# Reading the interface between a nanobody and a four helix bundle

The starting design is a nanobody that meets its target, a four helix bundle protein from Acidobacteriota, with all three CDR loops and part of its framework.

Target: MMSENPIVSKSFAFALRTVKLCRILADEHKEYTLSRELLSSGTNIGRYVKAAVSGESRESFVQNMGKALQQADITEYWLQLISFAQLLNENEYESIERDRKEIAKMLTNIVKTSRGKL

Starting design: QVQLVESGGGMVQPGGSLRLSCAASGFKSNALLMSWVRRAPGKGPEWVSVIFAISGGTSYADSVEGRFTISRDNAKNTLYLQMNSLKPEDTALYYCARLEFDEDGDAREYWGQGTQVTVSS

Folding the sequences together gives this model.
Amino acid sequence: MMSENPIVSKSFAFALRTVKLCRILADEHKEYTLSRELLSSGTNIGRYVKAAVSGESRESFVQNMGKALQQADITEYWLQLISFAQLLNENEYESIERDRKEIAKMLTNIVKTSRGKL
Amino acid sequence: QVQLVESGGGMVQPGGSLRLSCAASGFKSNALLMSWVRRAPGKGPEWVSVIFAISGGTSYADSVEGRFTISRDNAKNTLYLQMNSLKPEDTALYYCARLEFDEDGDAREYWGQGTQVTVSS
Repeated sequence: MMSENPIVSKSFAFALRTVKLCRILADEHKEYTLSRELLSSGTNIGRYVKAAVSGESRESFVQNMGKALQQADITEYWLQLISFAQLLNENEYESIERDRKEIAKMLTNIVKTSRGKL
Repeated sequence: QVQLVESGGGMVQPGGSLRLSCAASGFKSNALLMSWVRRAPGKGPEWVSVIFAISGGTSYADSVEGRFTISRDNAKNTLYLQMNSLKPEDTALYYCARLEFDEDGDAREYWGQGTQVTVSS
């Protein structure tokens, strides 16, 4: 099932990566406020992708994919803020931001394709 | 090489029934969505019905709800549209559509060439 839908598998993998990063922020940097926000937005990408593929209408599918994309954009904000605050080194930031950007590009294309008029 | 081929169209009197089929070949994964779209003479395309590949959930345009049923047979890689209680306004070229990721990971909607349905006395 997950291997059959790249957006489903990649968004789940990103959620796992977000969980691991947020544990580091909490354990090593004692940062709990920004890590909670990052955890929420970073894992909600996959949550809304799951809701989209479990829906019962094209409208619901497009709406939930749009929400997933919104969460991906919010995650960029938190990653940039955390990186600028020097809670994440440049290599770690660039690595996770690369994954987020790939997912955001996929979600953008899904929304554009599925929302397009005939 | 991917392909969608519709069949089952034809002429029928008002109140009649038809079953459309859409055979899929060459696809590497399951679709996200499979759909029927129609284009009536002199009109733009209209979404008729959708089925979600994972959940099996279905949705219909208001104009066909209660009369049309979308279904699939995964073993045959085939999508169906059962059309009952047909009306002259159902006359259209009916297309099968499939939303799936292509080889590069981009989302793409694939289309068949259509099958004609004509409802007249």

Residues are numbered sequentially along each chain, not by an antibody scheme. CDR1 lies near the target's N-terminal loop and F61, while CDR2 covers target V53 to S57. CDR3 rests on helical target residues including P6, M106, I110 and T113, and the framework surrounds the target's last residue, L118. All structures and effects on binding here are computed, not measured.

## E100D

Problem: What happens when the binder's E100, in CDR3, is shortened to aspartate?

Solution: Predicted affinity is higher, and the swap is kept. E100 has no steady partner on the target, whereas D100 hydrogen bonds to target N5. The shorter side chain probably places the same carboxylate more precisely. Binder N30 also trades its hydrogen bond with target E4 for a backbone bond to N5.

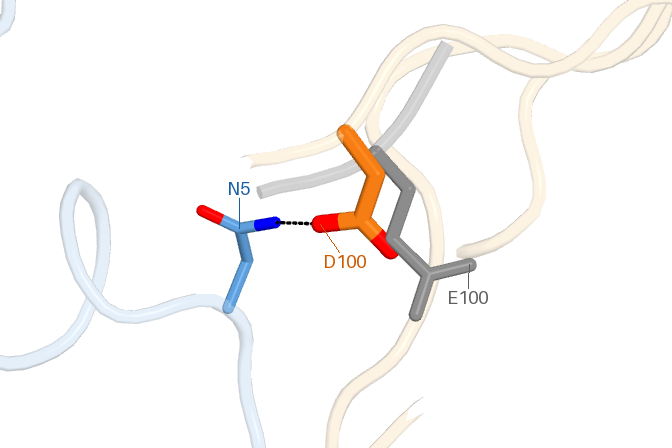
E100D beside target N5, with the old side chain gray, the new one orange and the target blue. Dashes in these pictures mark polar contacts in a single prediction; the text goes by what most predictions agree on, which may be fewer bonds.

## G105L

Problem: How does leucine compare with glycine at CDR3 position 105?

Solution: Computed binding goes up, so G105L joins E100D. Glycine only grazes target N109, but leucine settles against target P6 and M106, likely covering nonpolar surface that glycine cannot reach. Binder S29 also gains contact with target S3.

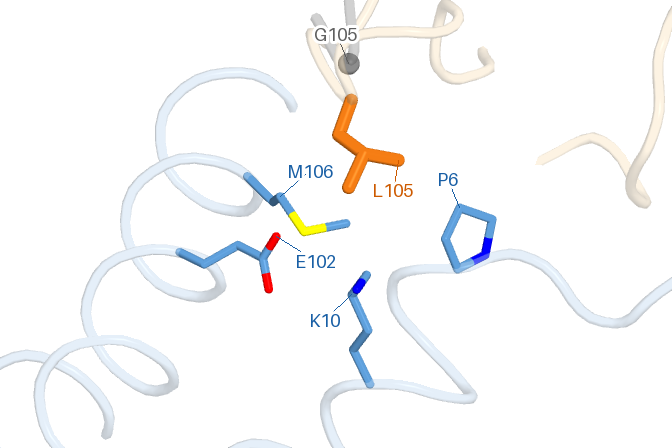
G105L with target P6, K10, E102 and M106.

## K28T and L33I

Problem: What follows when CDR1 takes two beta-branched residues, through K28T and L33I?

Solution: The variant scores above the best design so far and replaces it, carrying E100D and G105L along. K28 merely brushes target M2 and S3, while T28 hydrogen bonds to S3 through its backbone. I33 keeps leucine's contact with target F61 but loses R58. Elsewhere, binder S59 bonds to the backbone of target E56, and binder L99 and A107 gain packing on target I110 and T113, respectively. Better anchoring may explain the gain, but neither swap can be credited alone.

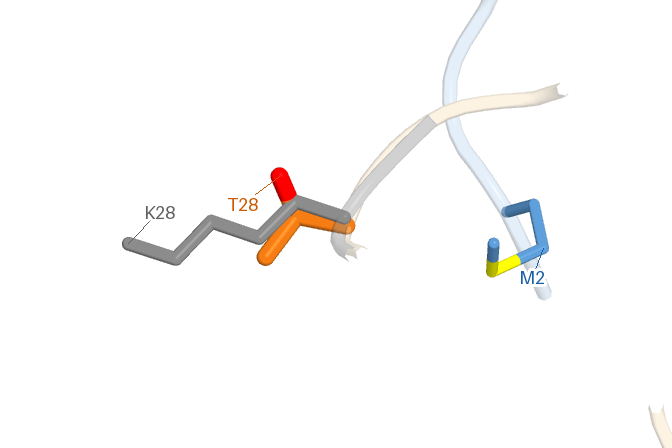
K28T near target M2.

## L99N and F101L

Problem: How does CDR3 respond to L99N together with F101L?

Solution: Predicted affinity is far lower, and neither swap is kept. L99 rests on target F61, I110 and T113, whereas polar N99 only skims R58, T113 and S114. The smaller L101 holds target P6, I7 and I110 but loses M106. CDR1's backbone bonds to target S3 also vanish. The pair probably thins a central hydrophobic patch.

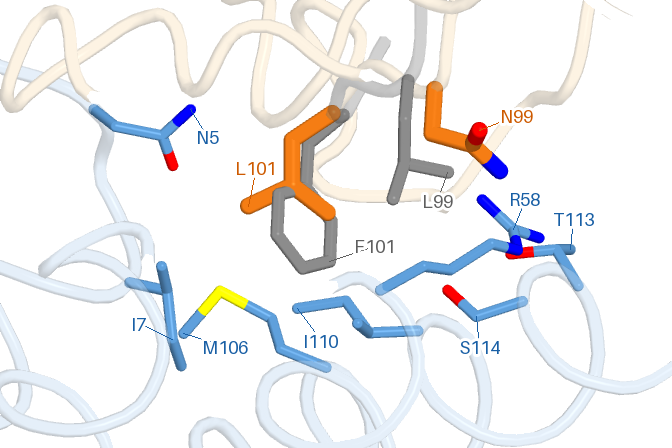
L99N and F101L among target I7, R58, M106, I110 and T113.

## I33Y and A107V

Problem: What comes of enlarging two side chains, with I33Y in CDR1 and A107V in CDR3?

Solution: The variant is expected to be a much weaker binder and is set aside. Y33 adds target R58 and S114 to the F61 contact. V107 keeps alanine's packing partners but loses the backbone bond to target T113. Binder F52, L99 and L105 each shed a contact, suggesting that bulk at one or both sites shifts the loops.

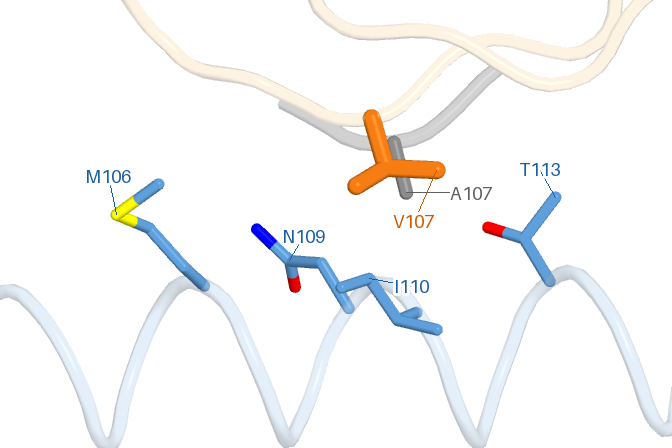
A107V against target M106, N109, I110 and T113.

## L32K and L99Y

Problem: What is the effect of L32K in CDR1 combined with L99Y in CDR3?

Solution: Computed binding goes down sharply, so both leucines stay. Each touches target F61 and I110. The variant cannot be placed reliably on the target, leaving its contacts unknown. A charge and a large ring plausibly fit this nonpolar patch badly, though their effects cannot be separated.

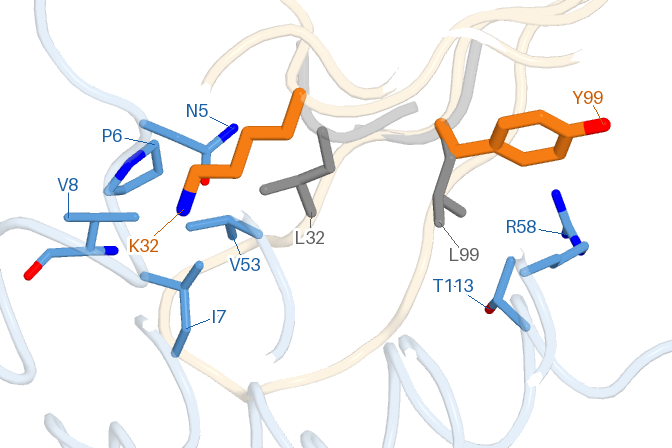
L32K and L99Y laid onto the earlier design's pose, near target N5, I7, V53, R58 and T113.

## N30E

Problem: What does a negative charge do at CDR1 position 30?

Solution: Predicted affinity is essentially unchanged, and N30 stays. Asparagine and glutamate both bond to target S3 and N5 through the binder's backbone, which may be why the exchange matters so little.

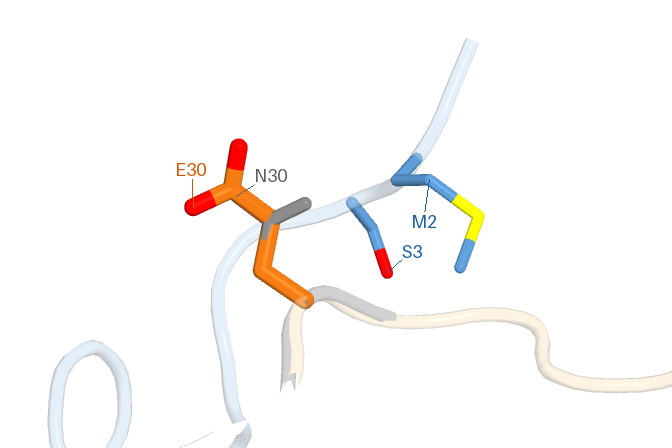
N30E beside target M2 and S3.

## L105G and A107V

Problem: What if CDR3 loses a side chain through L105G and enlarges another through A107V?

Solution: This is a much poorer predicted binder, and it is dropped. L105 lies against target P6, K10, E102 and M106, and glycine gives these up for a glancing touch on N109. V107 retains alanine's contacts, though binder L99 loses target I110. Lost packing probably contributes, consistent with the earlier G105L result.

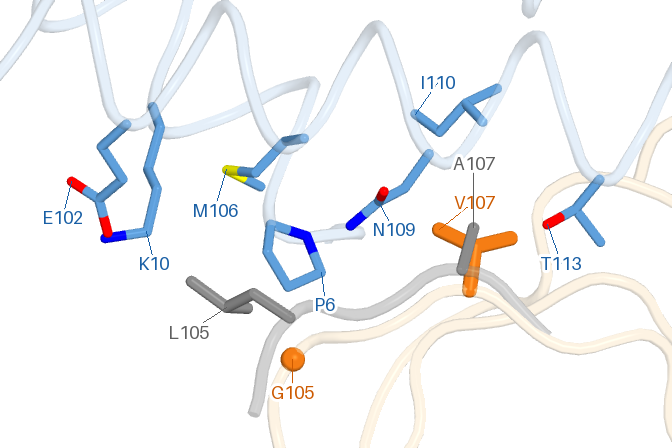
L105G and A107V with target P6, K10, M106, N109, I110 and T113.

## A31S and I33Y

Problem: How do two new hydroxyl groups in CDR1, from A31S and I33Y, affect the design?

Solution: The variant scores far below the best design so far and is not kept. Local contacts do not explain it: S31 brushes target N5 as alanine does, and Y33 still meets target F61. Binder T28 and S59 each lose a hydrogen bond to the target, hinting at a wider shift.

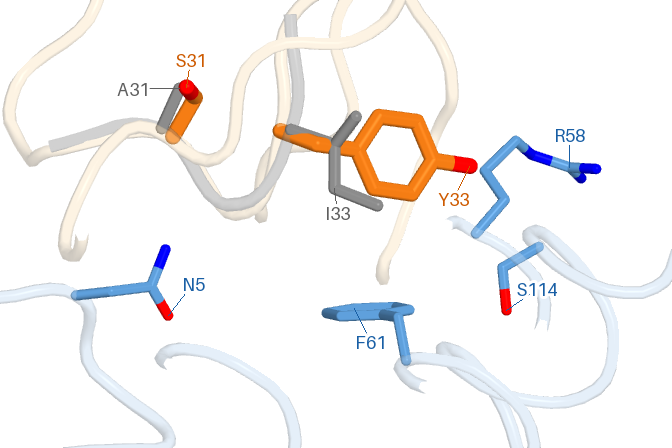
A31S and I33Y with target N5, R58, F61 and S114.

## I33Y and R108H

Problem: What happens when I33Y is paired with R108H in CDR3?

Solution: Predicted affinity is much lower, so I33 and R108 remain. Y33 keeps target F61 and adds packing and a hydrogen bond with R58, while binder position 108 hardly reaches target T113 in either form. Binder T28 and N30 lose their backbone bonds to target S3, which may outweigh the new bond.

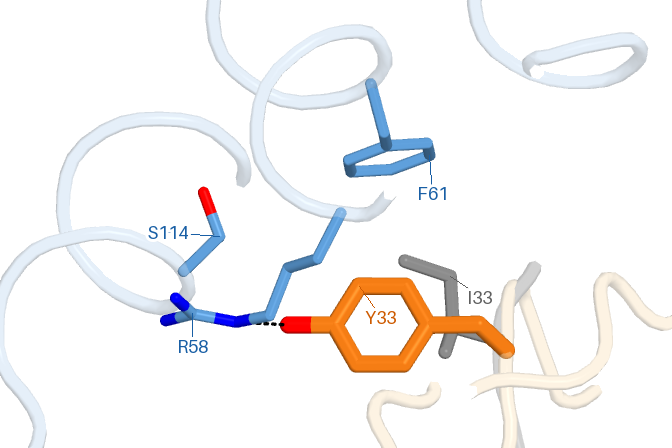
I33Y beside target R58, F61 and S114.

## L32M

Problem: How does methionine fare in place of CDR1's L32?

Solution: Computed binding goes down, and leucine is retained. M32 keeps target F61 and I110 but loses N5, and binder L99 and A107 each give up some packing. Branched leucine seems to fill this space better than a flexible, unbranched chain.

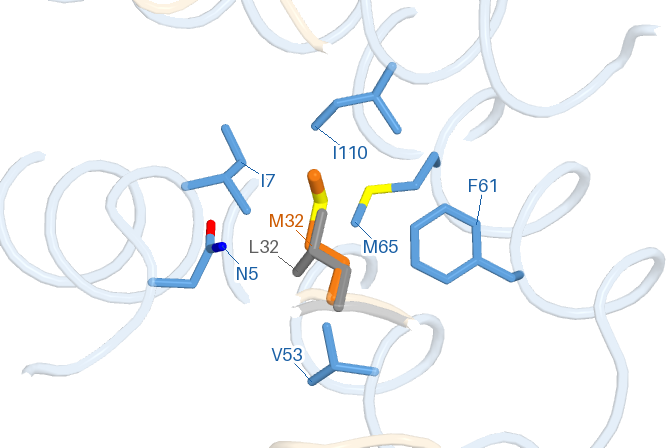
L32M among target N5, I7, V53, F61, M65 and I110.

## G57A and S59A

Problem: What do two alanines, G57A and S59A, do in CDR2?

Solution: The variant is expected to be a weaker binder and is left behind. A57 presses on target E56, which glycine only skirts, but A59 lacks the hydroxyl that bonds serine to that residue's backbone. Binder F52 also loses target G55. The added packing apparently does not repay these losses.

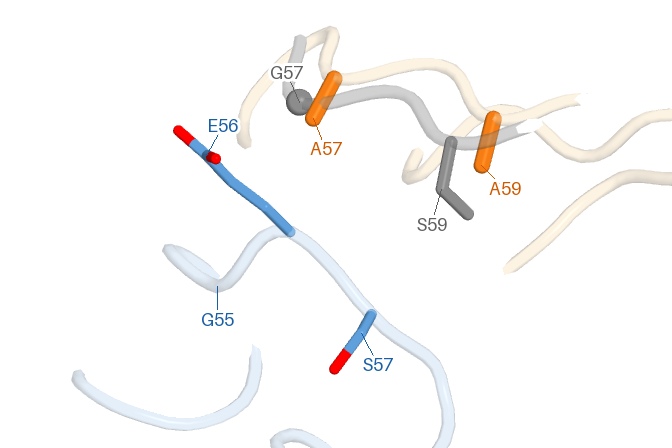
G57A and S59A along target G55, E56 and S57.

## S29N and E109D

Problem: What results from S29N in CDR1 alongside E109D in CDR3?

Solution: Computed binding goes down steeply, and both swaps are discarded. Binder E109 forms a salt bridge with target R58, whereas D109 leans on target T113 instead, perhaps too short to bridge. N29 loses serine's light contacts with the target's N-terminus, and CDR1's backbone bonds to target S3 disappear. Either swap could be responsible.

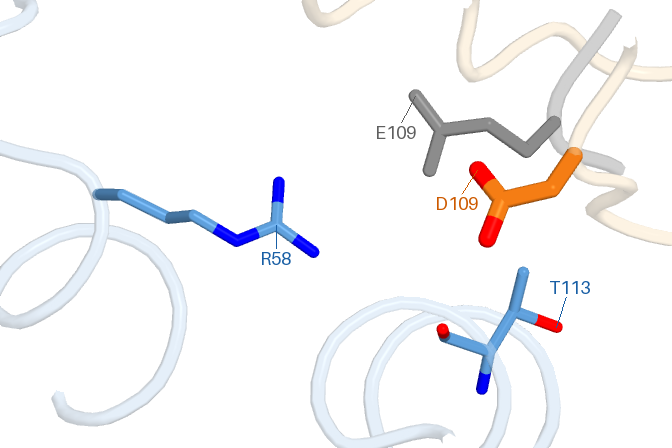
E109D with target R58 and T113.

## L32Y

Problem: How does an aromatic ring compare with leucine at CDR1 position 32?

Solution: Tyrosine makes a far poorer predicted binder, so L32 stays. Leucine nestles among target N5, F61 and I110, while the variant yields no trustworthy placement. The ring is probably too large for this site.

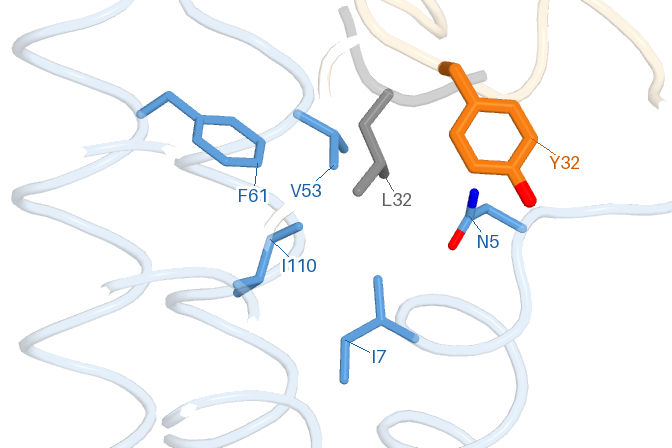
L32Y laid onto the earlier design's pose, among target N5, I7, V53, F61 and I110.

## D100E

Problem: With the other kept swaps in place, what does returning CDR3's D100 to glutamate do?

Solution: Predicted affinity is lower, and aspartate remains. The hydrogen bond to target N5 is lost, as are CDR1's backbone bonds to target S3. Since the charge is the same, length again appears to be what matters.

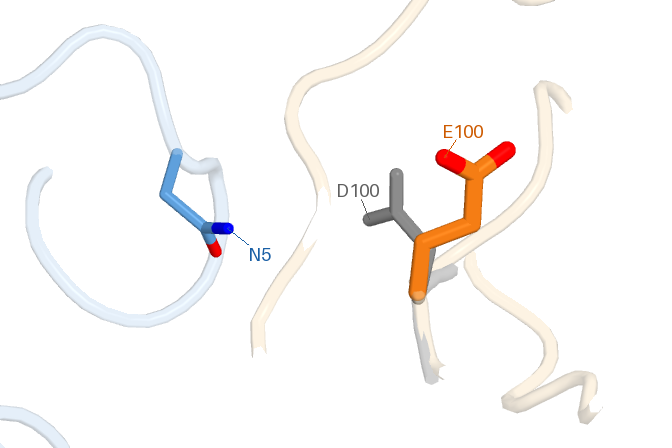
D100E beside target N5.

## N30G

Problem: What happens when CDR1's N30 becomes glycine?

Solution: The variant scores far below the best design so far and is rejected. G30 keeps the backbone bonds to target S3 and N5, so its own contacts offer no explanation. However, binder T28 loses a bond to target S3, and binder L99 and A107 lose packing. Glycine may loosen a loop that asparagine and glutamate both keep in shape.

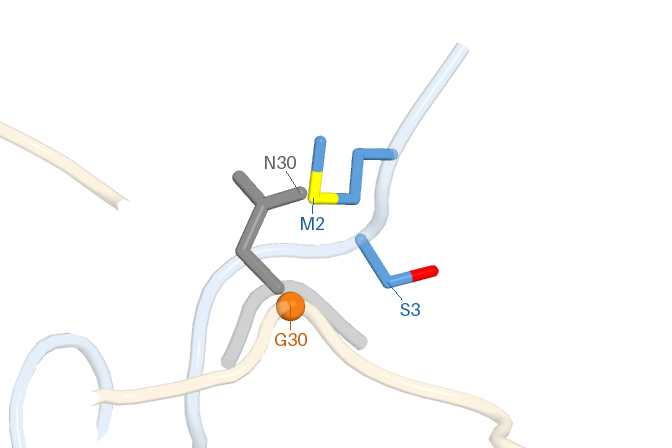
N30G near target M2 and S3.

## A107V

Problem: What does the CDR3 swap A107V do by itself?

Solution: Predicted affinity is far lower, and alanine stays. Valine preserves the packing on target N109, I110 and T113 and the backbone bond to T113. Yet binder L99 loses target I110, and binder L105 loses target K10 and M106. The extra methyl groups likely prop CDR3 away from the helix, which could also account for much of the drop in both earlier pairs containing A107V.

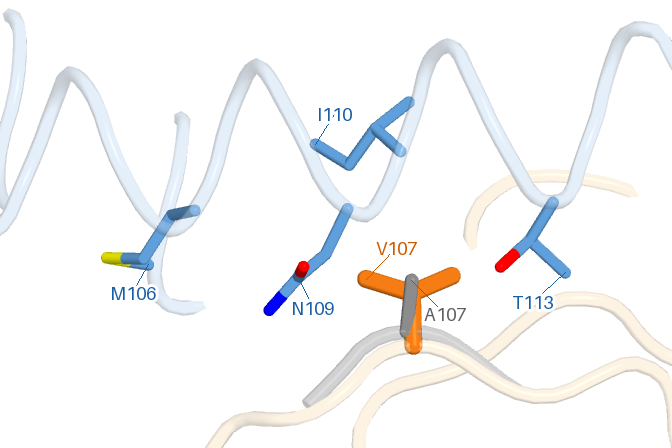
A107V facing target M106, N109, I110 and T113.

## A107I

Problem: How does isoleucine behave at the same CDR3 position?

Solution: The variant is expected to be a much weaker binder and is not adopted. I107 touches the same target residues as alanine but loses the backbone bond to T113. Binder S59, L99 and L105 also lose contacts. As with valine, crowding is the likely cause.

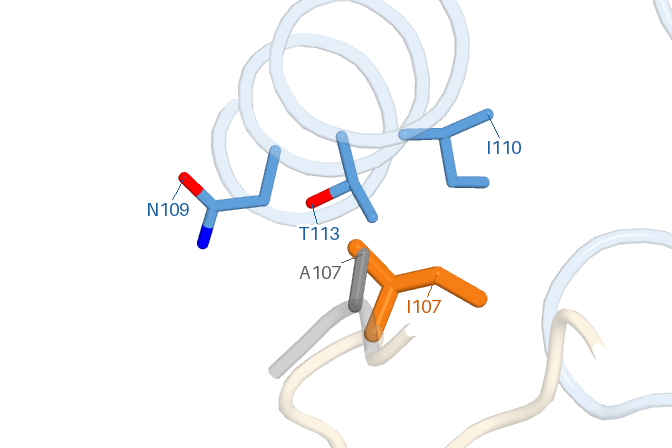
A107I facing target N109, I110 and T113.

## The best design and what this target wants

The best design overall carries K28T, L33I, E100D and G105L. Its predicted affinity is far higher than the starting design's, and its interface is modelled with confidence.

Final design: QVQLVESGGGMVQPGGSLRLSCAASGFTSNALIMSWVRRAPGKGPEWVSVIFAISGGTSYADSVEGRFTISRDNAKNTLYLQMNSLKPEDTALYYCARLDFDEDLDAREYWGQGTQVTVSS

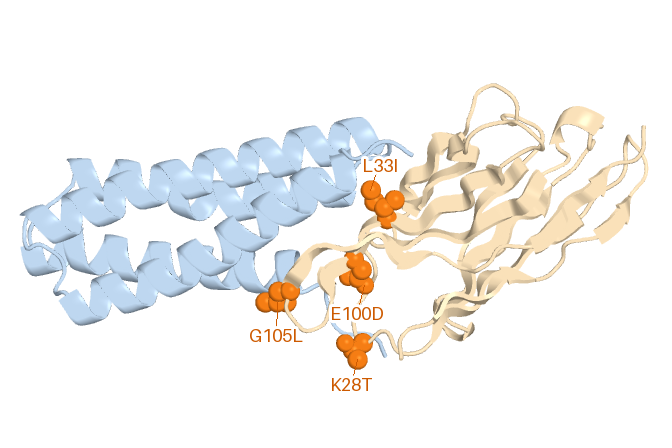
The final complex, with the target pale blue, the binder pale orange and side chains that differ from the start as orange spheres.

The predictions favor a closely fitted hydrophobic center. Binder L32, I33 and L99 gather around target F61, while binder F101 and L105 cover target P6 and M106. Leucine is the best residue tried at position 32, and small alanine the best at 107.

Around that center, they favor polar groups with suitable reach: binder D100 for target N5 and, judging from paired swaps, binder E109 for target R58 and binder S59 for the backbone of target E56. Binder T28 and N30 hold target S3 through their backbones, with glutamate equally acceptable at 30. Binder F52 and the framework around target L118 also make contacts, but remain untested.

The predictions argue against valine or isoleucine at 107, methionine or tyrosine at 32, and glycine at 30 or 105. Tyrosine at 33 and asparagine or tyrosine at 99 also look unfavorable, although they appear only in pairs. A swap that keeps or adds local contacts can still lower predicted affinity, so judge each by its effect on the whole interface.